The target is a zinc finger ZPR1-type domain-containing protein from a Thermoprotei archaeon.

Target sequence: MTHERVTKIAEDVVKCPLCGEESLRLSIFLYDAPYIGKIIVQTGRCSSCGFKWSNVGLAEYSKPKRILLQVKGTDELNALVVKTAEATIKIPELGIEITPGPAAQGYITTVEGVLHRVLEHVPTECLNEESECYPKVQRIREAAEGQHEFTLIIEDPSGRSTITGEKIRVVEEELK

Starting antibody Fv, with heavy (H:) and light (L:) chains each numbered sequentially: VH: QVQLQQWGAGLLKPSETLSLTCGVYGESLTGYFWSWVRQPPGKRLEWIGEIDGFGDIIYHPSLKSRVTISLDMSKNQFSLNLTSVTAADTAVYFCARLYDQTTNALDPWGQGTLVTVSS VL: DIQMTQSPSFVSASVGDRVTITCRASQGVRGLNAWYQQKPGKAPKLVIYAYSTLHSGVPSRFSGSGSGTEFTLTISSLQPEDFATYYCQHGGIYYSFGQGTKLEIK

All structures and effects on binding described here are computed predictions, not laboratory measurements.

## Candidate 1

Mutating Y to F at position H:99, in CDR-H3, improves the modelled interface. The tyrosine hydrogen bonds to target H121 and the backbone of E120, and rests against H121. Phenylalanine gives up those bonds but lies against both residues, which suggests that the fit of the ring matters more than its hydroxyl. This candidate becomes the parent, the design on which further mutations are made.

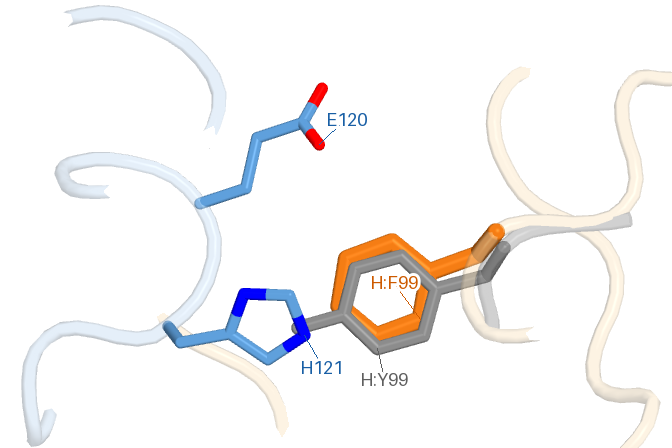
Y to F at position H:99, with the old side chain gray, the new one orange, and target E120 and H121 blue. Throughout, dashed lines are the polar contacts of just the one model drawn; the description keeps to bonds found in a majority of the models.

## Candidate 2

R to G at position H:97 and R to K at position L:30 together have a negative predicted effect. In CDR-H3, glycine removes a salt bridge to target E120, while in CDR-L1 lysine preserves the contact with target C19. Elsewhere, H:F99 loses its packing against target H121, and H:D56 its salt bridge to target R45. The missing heavy-chain arginine is the likelier cause, although neither mutation is tested alone. The parent stays.

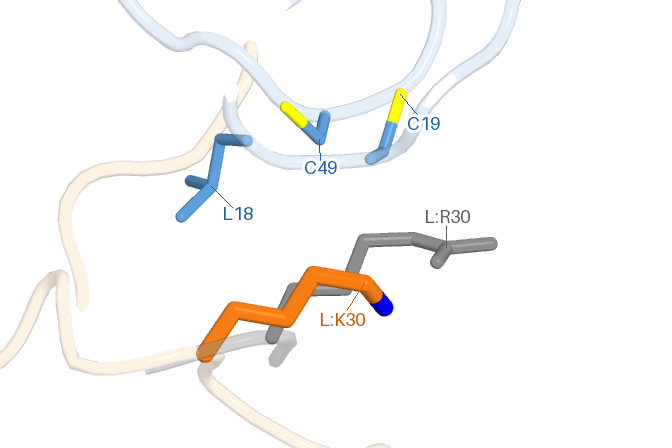
R to K at position L:30, with target L18, C19 and C49.

## Candidate 3

With I to M at position H:58 and G to Q at position L:92, the antibody is less likely to bind, by the model. Methionine in CDR-H2 meets target R45, as isoleucine does. Glutamine in CDR-L3 replaces glycine's marginal contacts with packing against target C49 and a hydrogen bond to the S48 backbone. However, hydrogen bonds from H:D56, H:Q101 and H:N104 are lost, so the added bulk may disturb the surrounding fit. Neither mutation is kept.

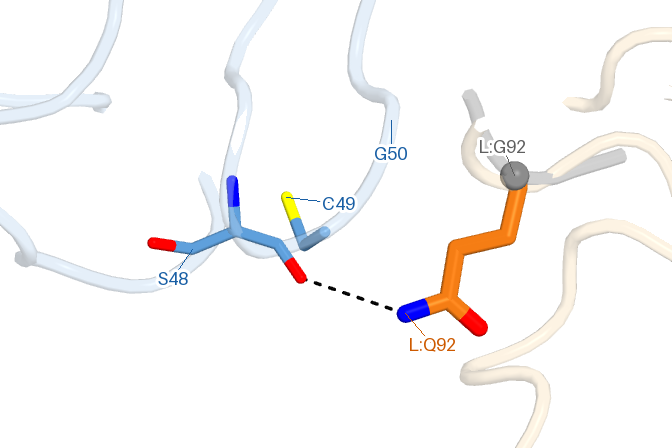
G to Q at position L:92, with target S48, C49 and G50.

## Candidate 4

L to W at position L:32 and G to A at position L:92 leave the modelled interface about as good as the parent's. Tryptophan in CDR-L1 loses leucine's contact with target L18 and finds no lasting partner, while the alanine backbone hydrogen bonds to target K52. Loss and gain may cancel, or both may be minor. The parent is retained.

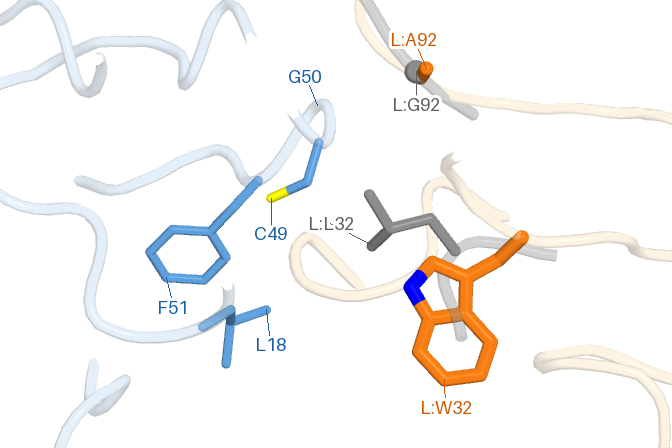
G to A at position L:92 and L to W at position L:32, with target L18, C49, G50 and F51.

## Candidate 5

This candidate combines E to Q at position H:27 with Y to R at position L:95, and the modelled interface deteriorates sharply. In CDR-H1, glutamine loses glutamate's hydrogen bond to target T109 and only grazes E120. In CDR-L3, arginine puts a positive charge near target K52, which tyrosine merely brushes. Repulsion is a plausible cause, though its share cannot be separated from that of the heavy-chain change. Both mutations are discarded.

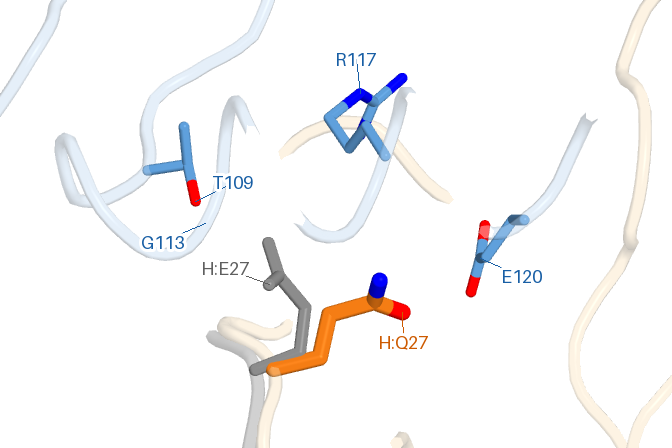
E to Q at position H:27, with target T109, G113, R117 and E120.

## Candidate 6

The predicted effect of I to V at position H:58 with L to I at position H:98 is neutral. The shorter valine still reaches target R45, whereas isoleucine in CDR-H3 loses leucine's packing against target K52. That packing appears dispensable in this pairing, perhaps because H:N104 gains a hydrogen bond to the same lysine. The parent is unchanged.

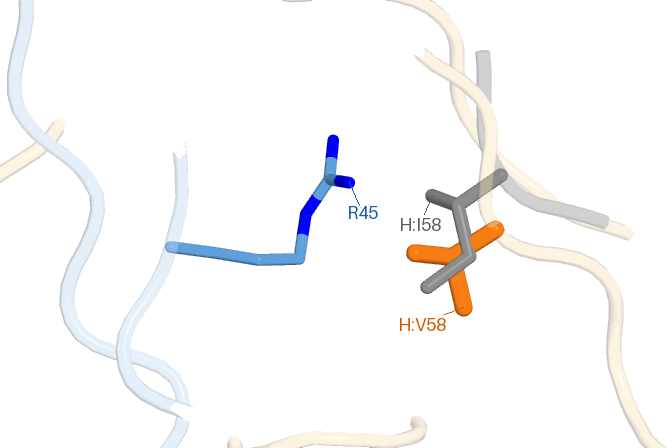
I to V at position H:58, with target R45.

## Candidate 7

L to K at position H:98 makes the antibody far less likely to bind, by the model. The parent's leucine lies against target K52. With lysine, the complex has no reliably predicted arrangement, so new contacts cannot be read. Since isoleucine loses the K52 contact without evident harm, the probable problem is a positive charge beside the target lysine. Leucine stays.

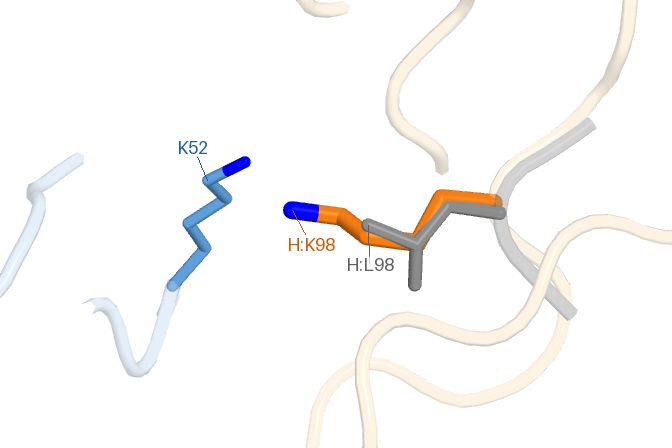
L to K at position H:98, with target K52.

## Candidate 8

For E to Q at position H:50, in CDR-H2, the predicted effect is strongly negative. Glutamate forms salt bridges with target R45 and K52, and without it the model cannot place the antibody with confidence. Glutamine has nearly the same size and shape but no charge, so this comparison points to charge pairing as an anchor of the interface. The mutation is dropped.

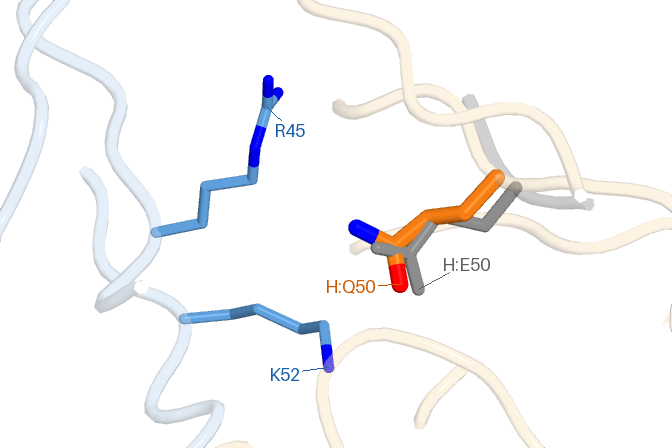
E to Q at position H:50, with target R45 and K52.

## Candidate 9

With L to R at position L:32, the modelled interface improves. Leucine touches target L18, whereas arginine lies against target C49 and hydrogen bonds to its backbone. CDR-H3 also adjusts: H:T102 takes up the contact with target L18, and H:Q101 pairs backbone to backbone with target K52. The benefit may come from these adjustments as much as from arginine's own bond. This candidate becomes the parent.

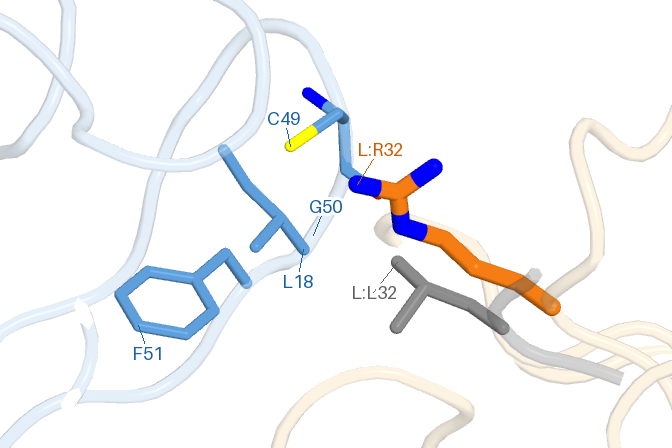
L to R at position L:32, with target L18, C49, G50 and F51.

## Candidate 10

G to N at position H:31 and N to L at position L:33 make the antibody more likely to bind, by the model. Where glycine has no stable contact, asparagine in CDR-H1 hydrogen bonds to the backbone of I108, in a target strand. Position L:33 makes no lasting target contact before or after. The new bond is the visible explanation, but an indirect contribution from leucine remains possible. Both mutations carry forward.

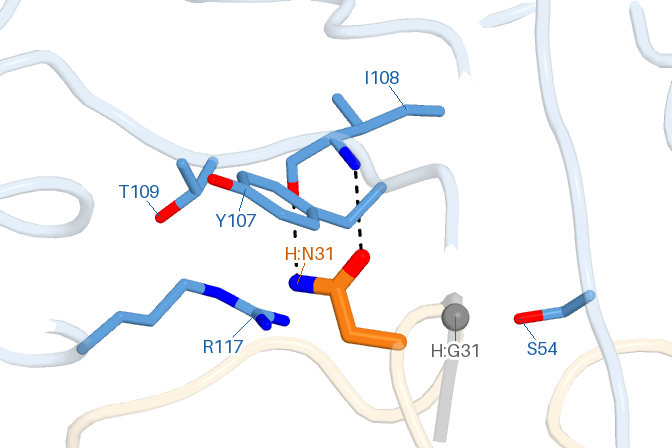
G to N at position H:31, with target residues including Y107, I108 and T109.

## Candidate 11

I to V at position L:93, in CDR-L3, has essentially no predicted effect. Both side chains sit against target S47 and S48, so isoleucine's extra carbon seems to add little. The parent keeps isoleucine.

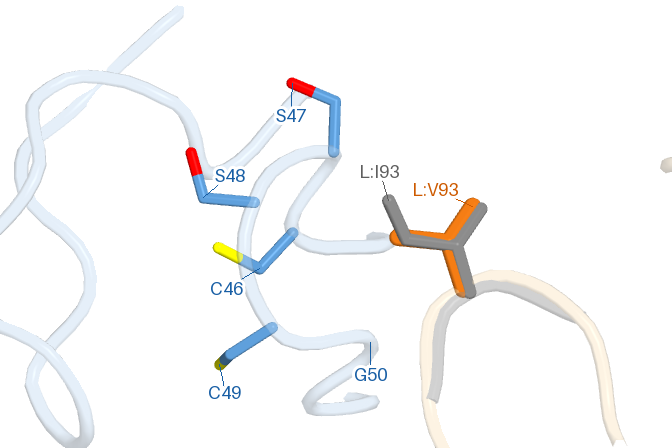
I to V at position L:93, with target C46 through G50.

## Candidate 12

After Y to L at framework position L:49, the antibody is about as likely to bind, by the model. Tyrosine only skims target H121, and leucine makes no persistent contact. H:Q101 loses hydrogen bonds to target K52 and Q105 while H:E27 gains one to target T109, with no evident net cost. The parent stands.

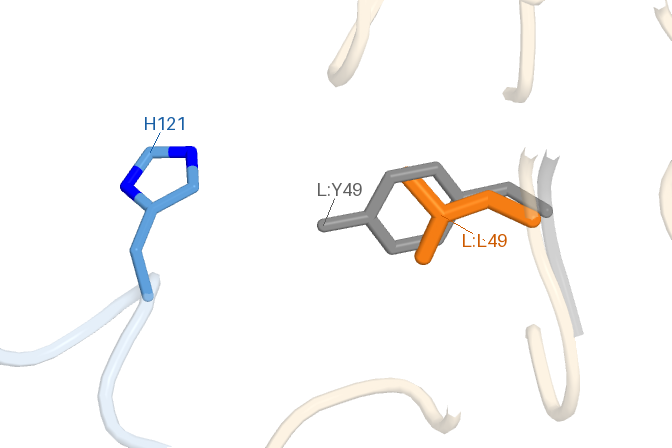
Y to L at position L:49, with target H121.

## Candidate 13

Pairing R to A at position L:32 with I to E at position L:93 gives a neutral predicted effect. Alanine loses arginine's packing and hydrogen bond at target C49, and glutamate keeps contact with target S47 but not S48. Either arginine's direct contacts are not essential, despite candidate 9, or glutamate compensates in a way the contacts do not reveal. Neither mutation is adopted.

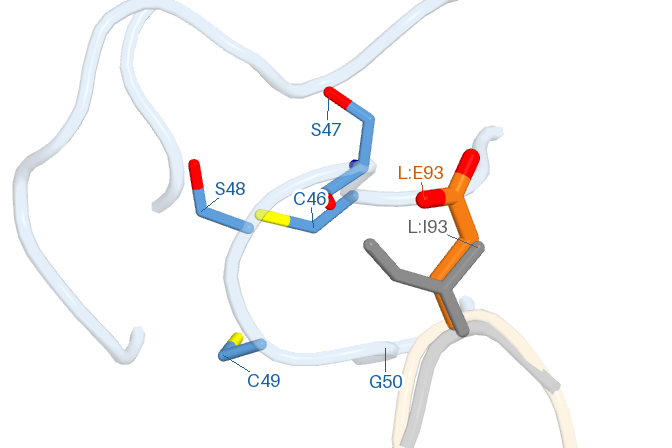
I to E at position L:93, with target C46 through G50.

## Candidate 14

T to I at position H:30 and D to E at position H:56 have a positive predicted effect. In CDR-H1, isoleucine trades threonine's glancing contact with target Y31 for packing against I108. In CDR-H2, glutamate retains aspartate's backbone hydrogen bond to target R45, and adds a salt bridge to K8, a hydrogen bond to S27 and packing against S27 and F29. Its extra methylene probably supplies the reach across these strands, though either mutation could account for the gain. Both are kept.

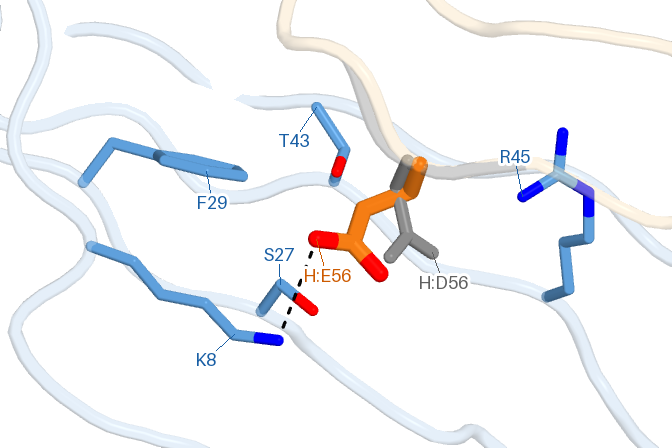
D to E at position H:56, with target K8, S27, F29, T43 and R45.

## The resulting design

Candidate 14 is the best design overall and, by the model, is far more likely to bind than the starting antibody. Its new residues are H:I30, H:N31, H:E56, H:F99, L:R32 and L:L33.

Final sequence: VH: QVQLQQWGAGLLKPSETLSLTCGVYGESLINYFWSWVRQPPGKRLEWIGEIDGFGEIIYHPSLKSRVTISLDMSKNQFSLNLTSVTAADTAVYFCARLFDQTTNALDPWGQGTLVTVSS VL: DIQMTQSPSFVSASVGDRVTITCRASQGVRGRLAWYQQKPGKAPKLVIYAYSTLHSGVPSRFSGSGSGTEFTLTISSLQPEDFATYYCQHGGIYYSFGQGTKLEIK

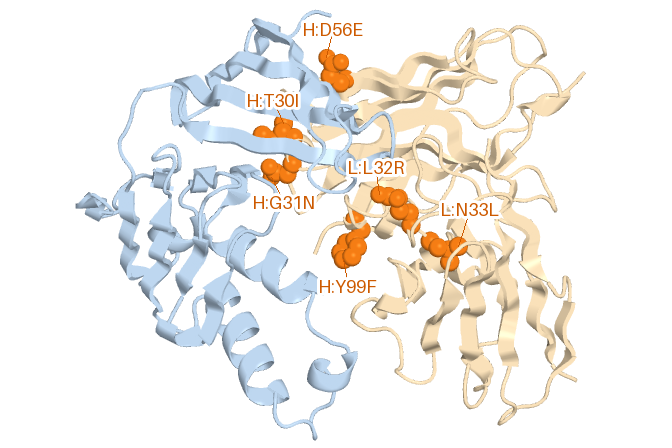
The whole final complex, with the target pale blue, the binder pale orange, and side chains that differ from the start as orange spheres.

The predictions favor, most clearly, a negative charge at H:50 facing target R45 and K52, surrounded by uncharged side chains such as H:F33, H:I58, H:L98 and L:Y95. They also favor designs that keep complementary charges along the target helix, with H:E27 opposite R117 and H:R97 opposite E120. Beside target E120 and H121, phenylalanine at H:99 is preferred to tyrosine.

On the target strands, where H:F54 and H:M73 supply nonpolar packing, the favored combination adds a long acidic side chain at H:56, a hydrophobic one at H:30 and a hydrogen-bonding one at H:31, although each is tested only alongside another mutation. Arginine is preferred to leucine at L:32, but that position tolerates some variation, as do L:49 and L:93.

The changes to avoid, according to the model, are neutralizing H:50 and placing positive charge near target K52, at H:98 and probably at L:95. Paired mutations also argue, less firmly, against removing H:R97 or putting a long side chain at L:92.